The binder, a 125-residue nanobody, covered a largely helical patch and adjoining loop residues on subunit A of the archaeal histone HAN1, from an unclassified Candidatus Heimdallarchaeota. All structures and binding outcomes were computed, and none was tested by experiment.

Target sequence: MARMVKFANSQIEKLIRDAGAFRVSADAVTRFNEIMTEKGLSIARYAVEIARHSGRKTVKADDIKLASER

Starting nanobody sequence: QVQLVESGGGVVQPGRSLRLSCAASGSDFRIIINGWYRQAPGKQRELVASIILSNGSINYADSVKGRFTISRDNSKNTMYLQMNSLKPEDTAVYYCYAFVRLLYPSGSDALESYWGQGTQVTVSS

Backbone model:
């Protein structure tokens, strides 16, 4: 299965540079994007389940906060 | 993997009570959300009651508020549904639901939904 990316690579590159990177390879940007997408979808799926089982159709910031805690 | 086994269904008269149980078993998992769903003939499966384990929040469908109580025995990974003042409209197959975190030896995890096979509750005079 191909790994999914959901973010613009330019924004991923900018993030890595903002963290202090001098140079960033294209394959590093792609790999980072894949990891960020996987983690983002995991948090989102969790938050959606919290909202649904709280009797809501709207995901709230507190749902995201709870879904991001281990 | 996780297995959910329901018990406690049966045939009762209106106004009586039943208590459903759902035992979760398996290795290296943690339940995040437990819930009871039901499905009556010709209808869609609906959420009846749920509990979010991290904060203890409980939600009930309007049709069962004040009559049904969801609870858990965390030491046994077992969920319960106390159903009081049963009505014919409560007749359905009741399903145990769990949203879980599967924990792998690598330190990674996965989020998965699991369903029991269902237990029949029939309320008739």
């Amino acid at each position: 299965m191909a790994r999914m990316v959901k973010f613009a690579n330019s924004q991923i590159e900018k993030l890595i540079r903002d963290a202090g990177a001098f140079r960033v390879s294209a394959d590093a940007v792609t790999r980072f994007n894949e990891i960020m997408t996987e983690k983002g979808l995991s948090i989102a799926r969790y938050a959606v389940e919290i909202a649904r089982h709280s009797g809501r159709k709207t995901v709230k910031a507190d749902d995201i906060k709870l879904a991001s805690e281990r | 993997q996780v297995q959910l086994v329901e018990s406690g269904g049966g045939v009762v008269q209106p106004g009586r009570s039943l208590r459903l149980s759902c035992a979760a078993s398996g290795s290296d998992f943690r339940i995040i959300i437990n819930g009871w769903y039901r499905q009556a003939p010709g209808k869609q499966r609906e959420l009846v009651a749920s509990i979010i384990l991290s904060n203890g929040s409980i939600n009930y469908a309007d049709s069962v508020k004040g009559r049904f109580t969801i609870s858990r025995d965390n030491s046994k990974n077992t969920m319960y549904l106390q159903m009081n003042s049963l009505k014919p409209e409560d007749t359905a197959v009741y399903y145990c639901y769990a949203f879980v975190r599967l924990l792998y030896p690598s330190g990674s995890d996965a989020l998965e939904s699991y369903w029991g096979q269902g237990t029949q509750v029939t309320v008739s005079s």

Numbering ran sequentially along each chain, without an antibody scheme. At the centre of the patch, target His53 was surrounded by binder Ile33 (CDR1), Tyr37 and Leu47 (framework), Ser50 (CDR2) and Tyr97 (CDR3). Nearby, target Tyr46, Glu49 and Ile50 offered an aromatic ring, a carboxylate and an aliphatic side chain, while target Arg70 formed a salt bridge with binder Asp109. Each candidate carried two changes to the nanobody and was compared with the template, the best design up to that point.

With F99R and L111T, both in CDR3, predicted binding was weaker. Binder Phe99 had rested against target Tyr46 and Glu49, and Leu111 had touched Tyr46 while its backbone hydrogen-bonded to target Arg45. The candidate could not be placed reliably, so its contacts were unknown. Both replacements were more polar and plausibly suited the tyrosine ring less well.

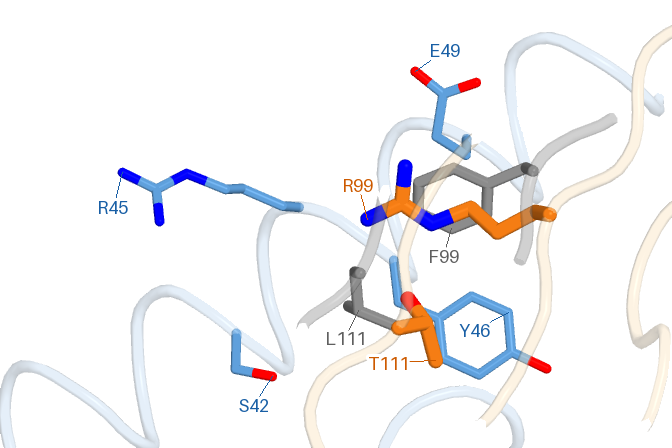
F99R and L111T near target Ser42, Arg45, Tyr46 and Glu49, with old side chains in gray, new ones in orange and target residues in blue. These views use one predicted model apiece and draw its polar contacts as dashes; some don't hold up in repeat predictions, and the text doesn't count them.

S50K and Y97G were predicted to impair binding severely. Binder Ser50 had hydrogen-bonded to the backbone of target His53, and Tyr97 had lain against that histidine while hydrogen-bonding to target Glu49. No dependable model of the complex emerged. A long lysine may have crowded the histidine, and glycine left no ring to support it.

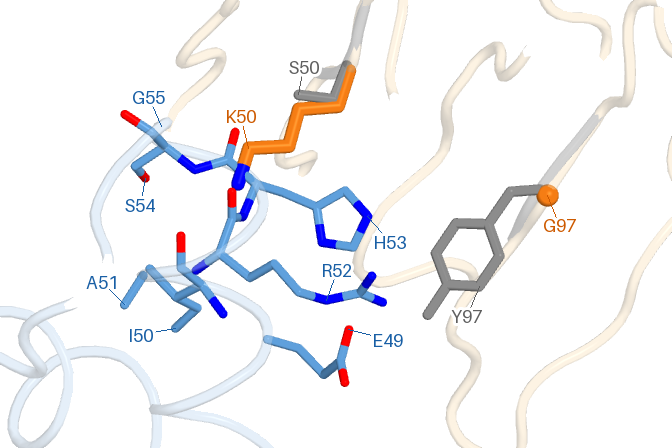
Y97G and S50K, laid onto the earlier design's pose, beside target Glu49 through Gly55.

Predicted affinity rose with S54A and F99Y. In CDR2, binder Ser54 had only grazed target Leu66, whereas alanine settled against it, a sensible match for a nonpolar neighbour. Tyr99 kept the ring contacts with target Tyr46 and Glu49. Elsewhere, binder Ile52 gained contact with target His53, and Tyr97 lost its hydrogen bond to Glu49, although this reappeared in later models. Neither change could be credited alone, and both entered the template.

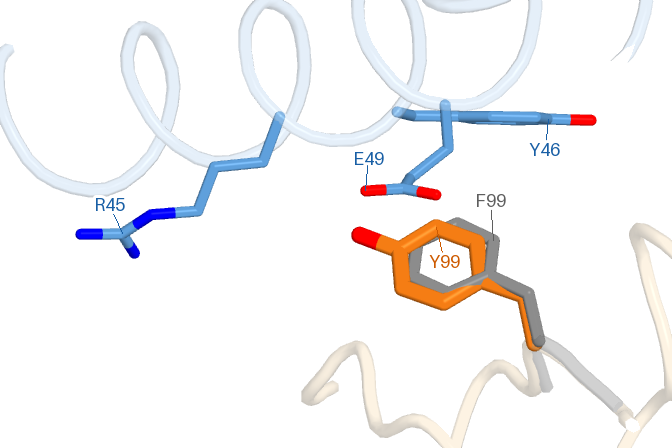
F99Y beside target Arg45, Tyr46 and Glu49.

The candidate bearing I32L and S108A showed stronger predicted binding and became the template. Binder Leu32 in CDR1 touched target Tyr46, as isoleucine had, and position 108 in CDR3 made no consistent target contact with either side chain. Binder Leu111 newly reached target Arg70. A small adjustment of the loops was possible, but the contacts did not clearly explain the gain.

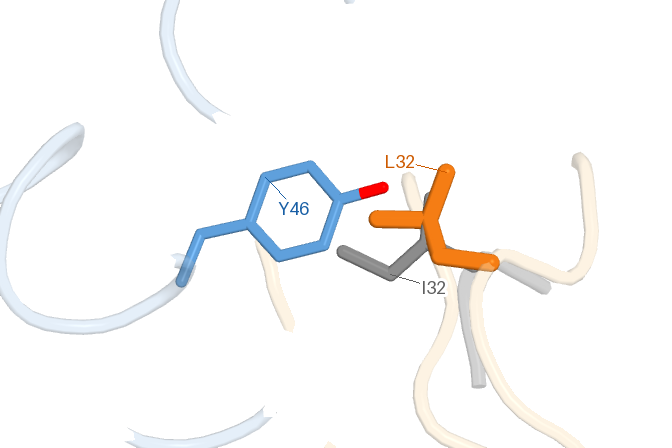
I32L beside target Tyr46.

For I52L with Y99R, predicted affinity fell sharply. Binder Ile52 in CDR2 had fitted against target Ile50 and His53, and Tyr99 against target Tyr46 and Glu49. As with the earlier Arg99 candidate, the binding position was uncertain. Arginine could in principle pair with Glu49, but nothing suggested that this made up for the missing ring.

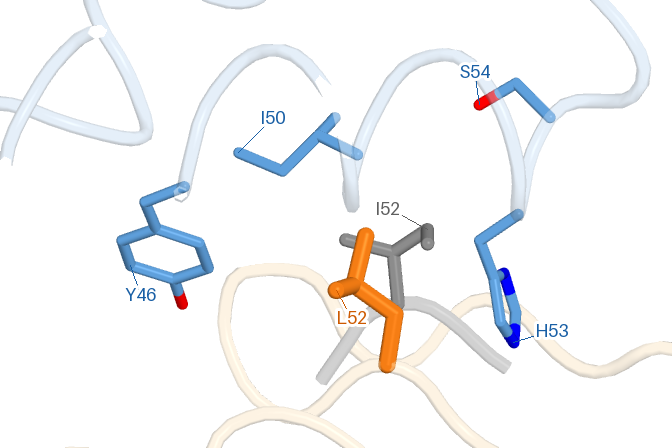
I52L near target Tyr46, Ile50, His53 and Ser54.

Combining I52L with L111I made predicted binding much weaker. Binder Leu52 still met target Ile50 and His53, but Ile111 only brushed target Ser42 and Tyr46, where leucine had leaned on Tyr46 and Arg70. Binder Ser50 and Ser57 gained hydrogen bonds to His53, while Tyr37 lost its own and Ile33 parted from Ile50 and His53. Moving a side-chain branch thus appeared enough to disturb the centre of the interface, and the new hydrogen bonds did not compensate.

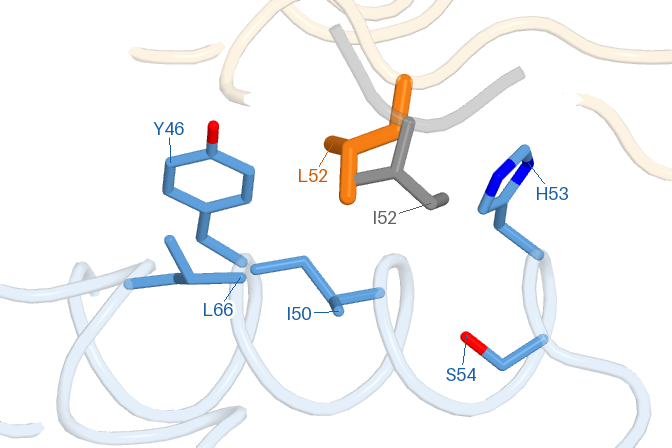
I52L among target Tyr46, Ile50, His53, Ser54 and Leu66.

L32M and R101E left predicted binding essentially unchanged, and the template was kept. Binder Met32 touched target Arg70 as well as Tyr46. In CDR3, Glu101 formed a salt bridge with Arg70, replacing an arginine that had put like charges close together. The contacts looked favourable and did not explain the lack of benefit, although exposed salt bridges often contribute little because water competes for both partners.

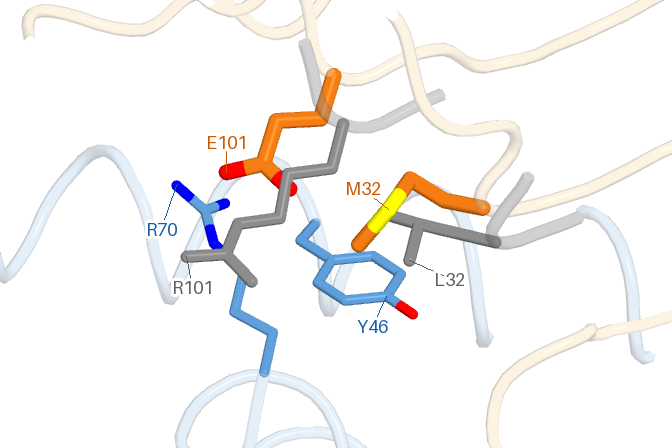
L32M and R101E beside target Tyr46 and Arg70.

Predicted affinity fell steeply with N55P and Y99V. Binder Asn55 had been at the fringe of target Leu66, and Tyr99 had covered target Tyr46 and Glu49. The complex was too uncertain to assign new contacts. Valine was probably too short to replace the ring, and proline may also have constrained CDR2.

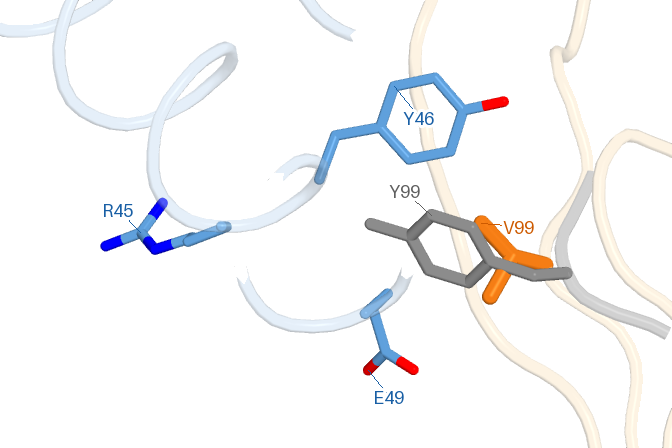
Y99V near target Arg45, Tyr46 and Glu49.

L32Y together with I52T was predicted to impair binding greatly. Binder Tyr32 kept contact with target Tyr46 and extended to Arg70. Thr52, however, made only glancing contact with target Ile50 and no longer met His53. Threonine is branched like isoleucine but smaller and more polar, so lost hydrophobic packing was a likely contributor.

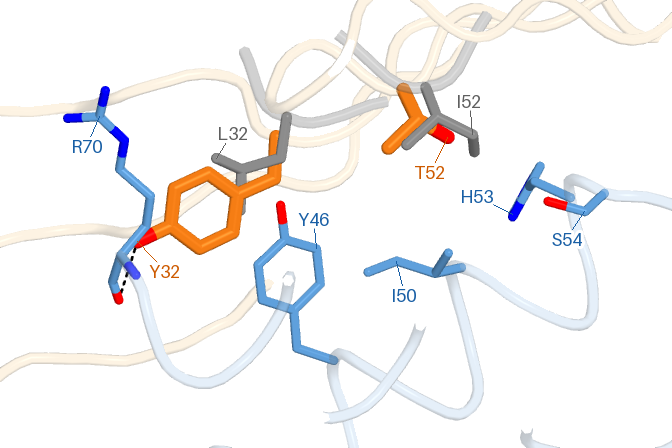
I52T and L32Y with target Tyr46, Ile50, His53, Ser54 and Arg70.

The CDR3 changes R101P and D109S gave weaker predicted binding. Binder Pro101 removed the positive charge near target Arg70 and scarcely contacted it. Ser109 gave up the aspartate's salt bridge to Arg70 and found no stable partner. Losing that bridge, or stiffening the loop with proline, may have outweighed any relief from repulsion.

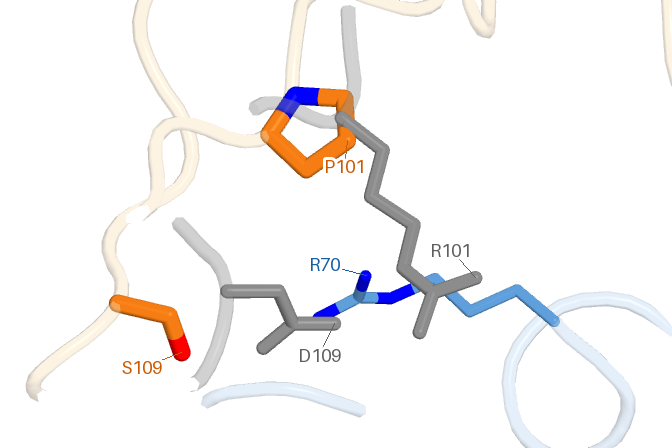
R101P and D109S near target Arg70.

N59Y and R101S were predicted to improve binding, and both were carried into the template. In CDR2, binder Asn59 had touched target Ser54, and the larger tyrosine spread across both Ser54 and Gly55. Glycine leaves its backbone exposed, which can suit a flat ring. Ser101 made no lasting target contact but removed the like charge near Arg70, this time with Asp109 retained. Either change could have accounted for the gain, which came despite binder Leu111 losing contact with target Tyr46.

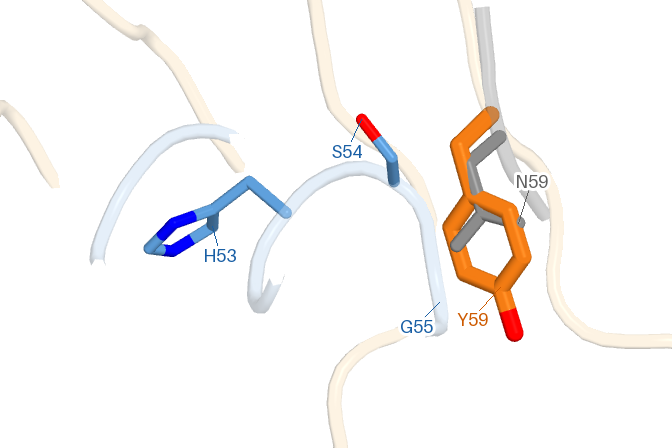
N59Y beside target His53, Ser54 and Gly55.

With the CDR1 changes L32F and I33V, predicted affinity fell. Binder Phe32 touched target Tyr46 and Arg70, as leucine did in the current template. Ile33 had spanned target Tyr46, Glu49, Ile50 and His53, but valine reached only His53. The missing methylene offered the more direct explanation, although a cost from the bulkier Phe32 was not excluded.

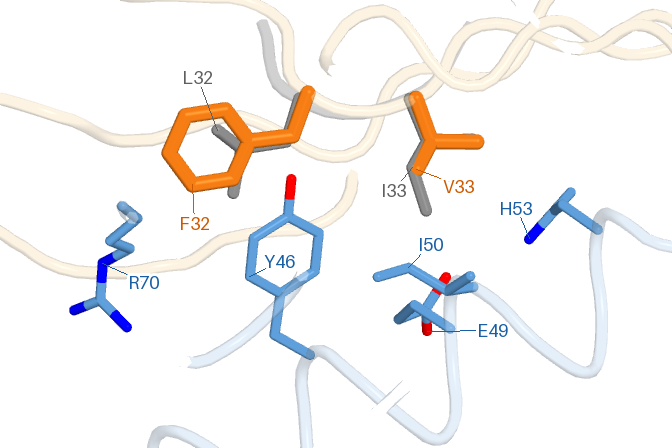
I33V and L32F with target Tyr46, Glu49, Ile50, His53 and Arg70.

Predicted binding was weaker for I52L with L111Y. Binder Tyr111 lay against target Ser42 and Tyr46 and hydrogen-bonded to Arg70, which leucine had simply touched. Leu52, by contrast, only skimmed target Ile50, His53, Ser54 and Leu66, where isoleucine had sat firmly on Ile50 and His53. The added contacts at the edge apparently did not offset a looser centre.

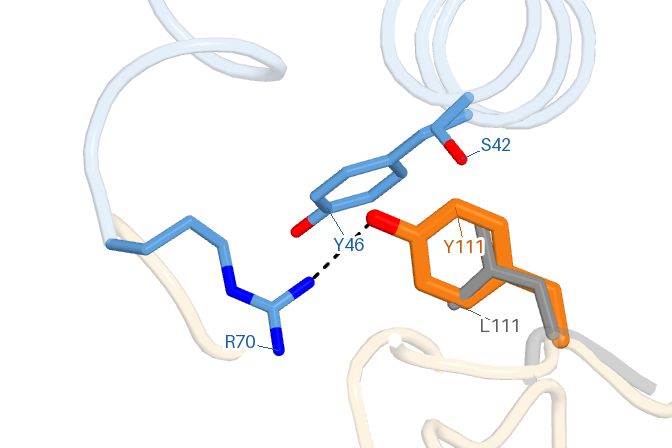
L111Y beside target Ser42, Tyr46 and Arg70.

I52M and N55V, both in CDR2, were predicted to impair binding. Binder Met52 retained target Ile50 and His53 and added Ser54. Val55 made fuller contact with target Leu66 than asparagine had, but binder Ala54 lost its hold there. One contact with Leu66 was therefore traded for another, and flexible methionine may have fitted less snugly than isoleucine.

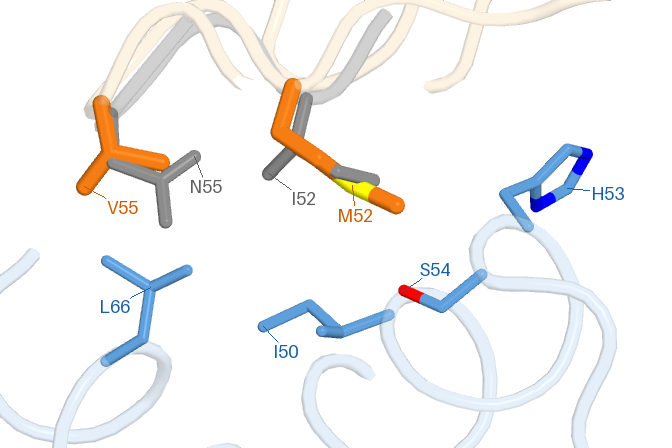
I52M and N55V with target Ile50, His53, Ser54 and Leu66.

When I52L was paired with Y99Q, predicted affinity fell. Binder Leu52 kept target Ile50 but lost His53, and Gln99 kept target Glu49 but lost Tyr46. Binder Leu111 regained contact with Tyr46. Each altered position had let go of a target ring, which plausibly explained the decline.

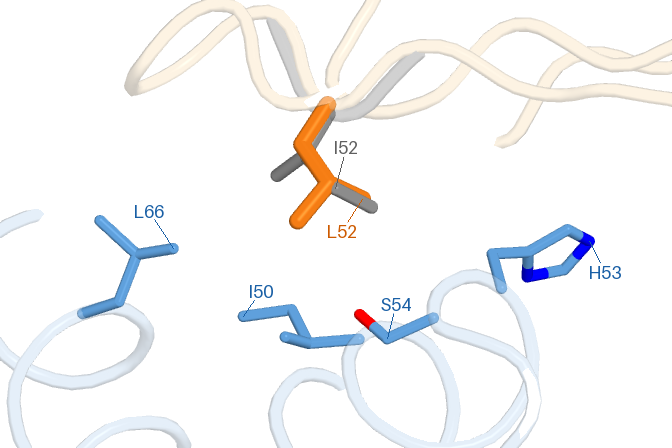
I52L near target Ile50, His53, Ser54 and Leu66.

L32V and Y97E produced far weaker predicted binding. Binder Val32 kept target Tyr46 but fell short of Arg70. Glu97 formed a salt bridge with target Arg52 and a hydrogen bond to His53, yet placed a negative charge beside Glu49, to which tyrosine had hydrogen-bonded. Binder Tyr37 gained a hydrogen bond to Arg52 and Leu111 touched Tyr46, while Tyr37 and Ile52 both lost packing against His53. Charge repulsion and a less enclosed histidine probably outweighed the new polar contacts.

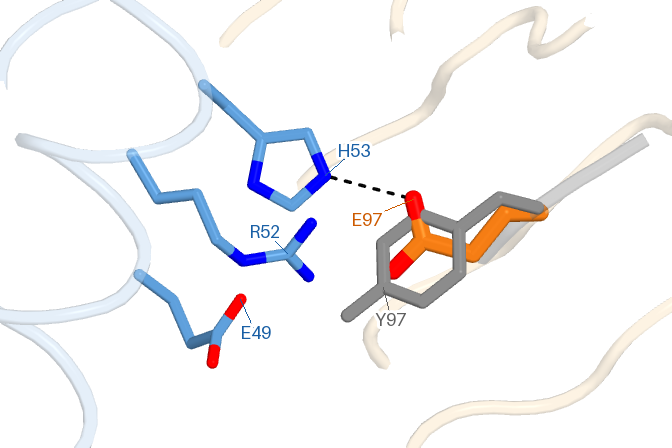
Y97E among target Glu49, Arg52 and His53.

The candidate with Y59I and Y99F had weaker predicted binding. Binder Ile59 met target His53 and Ser54 but gave up Gly55, and Phe99 retained the tyrosine's contacts with target Tyr46 and Glu49. Binder Leu111 gained contact with Tyr46 as Ile33 lost it, and Tyr37 slipped from His53. The result was consistent with a preference for tyrosine at one or both positions, without distinguishing them.

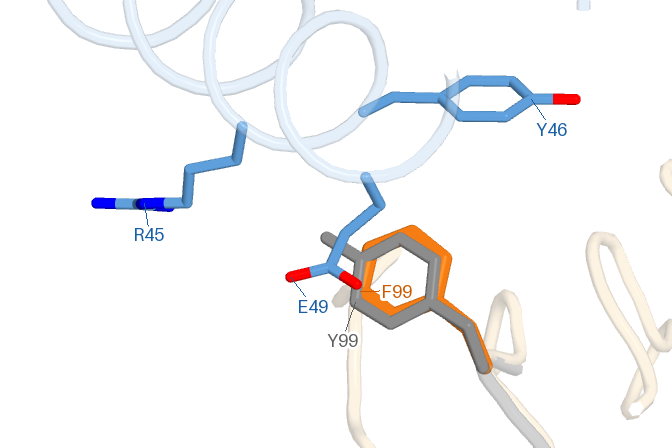
Y99F beside target Arg45, Tyr46 and Glu49.

Predicted affinity fell markedly with A54M and Y99I. Binder Met54 extended from target Leu66 to Arg70, whereas Ile99 held only target Glu49 and lost Tyr46. Binder Leu111 touched Tyr46, but Ile52 lost target His53. Hydrophobicity alone seemed insufficient at position 99, and the longer methionine may also have shifted CDR2.

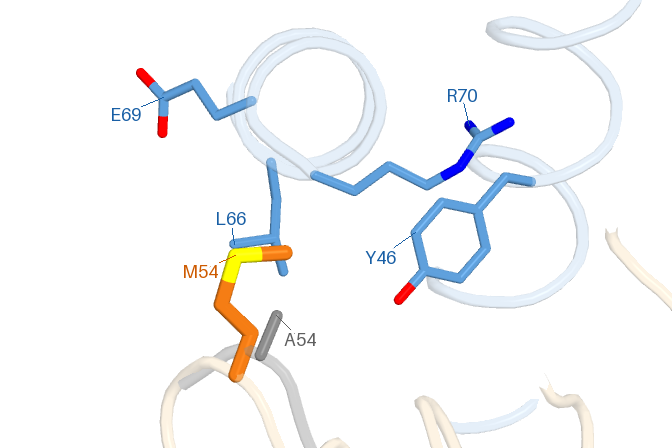
A54M near target Tyr46, Leu66, Glu69 and Arg70.

I52F and L111Y were predicted to impair binding substantially. Binder Phe52 contacted target Ile50, His53 and Ser54, and Tyr111 moved onto target Ser42 and Tyr46, losing leucine's contact with Arg70. The decline was larger than when L111Y had accompanied I52L on the same template. This suggested that position 52 tolerated the bulky ring less well than leucine, despite its wider reach.

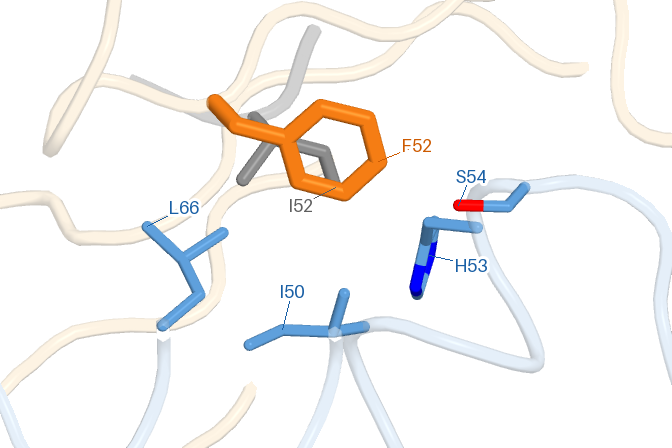
I52F among target Ile50, His53, Ser54 and Leu66.

The best design overall was the template carrying I32L, S54A, N59Y, F99Y, R101S and S108A. Its predicted binding was much stronger than that of the starting nanobody, and its interface was modelled with moderate confidence. Binder Arg30 lay near target Arg70, a like-charge pairing that no candidate had altered.

Final nanobody sequence: QVQLVESGGGVVQPGRSLRLSCAASGSDFRILINGWYRQAPGKQRELVASIILANGSIYYADSVKGRFTISRDNSKNTMYLQMNSLKPEDTAVYYCYAYVSLLYPSGADALESYWGQGTQVTVSS

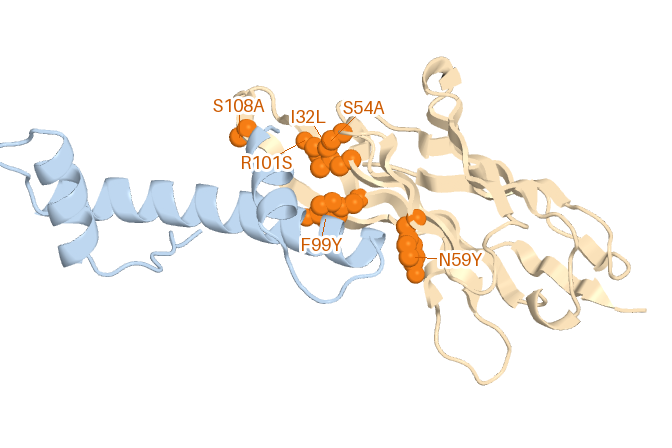
The whole final complex, with the target in pale blue, the binder in pale orange and side chains that differ from the start as orange spheres.

The predictions favoured close, well-shaped packing around target His53, Ile50 and Tyr46, although the paired changes left individual contributions uncertain. His53 was best served by binder Ile33, Tyr37, Leu47, a small hydrogen-bonding Ser50, Ile52 and Tyr97. Ile33 and Ile52 also covered Ile50, and every candidate that replaced Ile52 had weaker predicted binding. Target Tyr46 and Glu49 favoured an aromatic ring at binder position 99, with leucine at position 32 alongside Tyr46. At the margins, the preferred residues were a small nonpolar Ala54 against target Leu66, a broad Tyr59 over target Ser54 and Gly55, and Asp109 and Leu111 at target Arg70, with a neutral serine at position 101. The predictions argued against shortening Ile33, removing the rings at positions 97 and 99, placing an acid beside target Glu49, or adding peripheral contacts at the expense of packing around His53.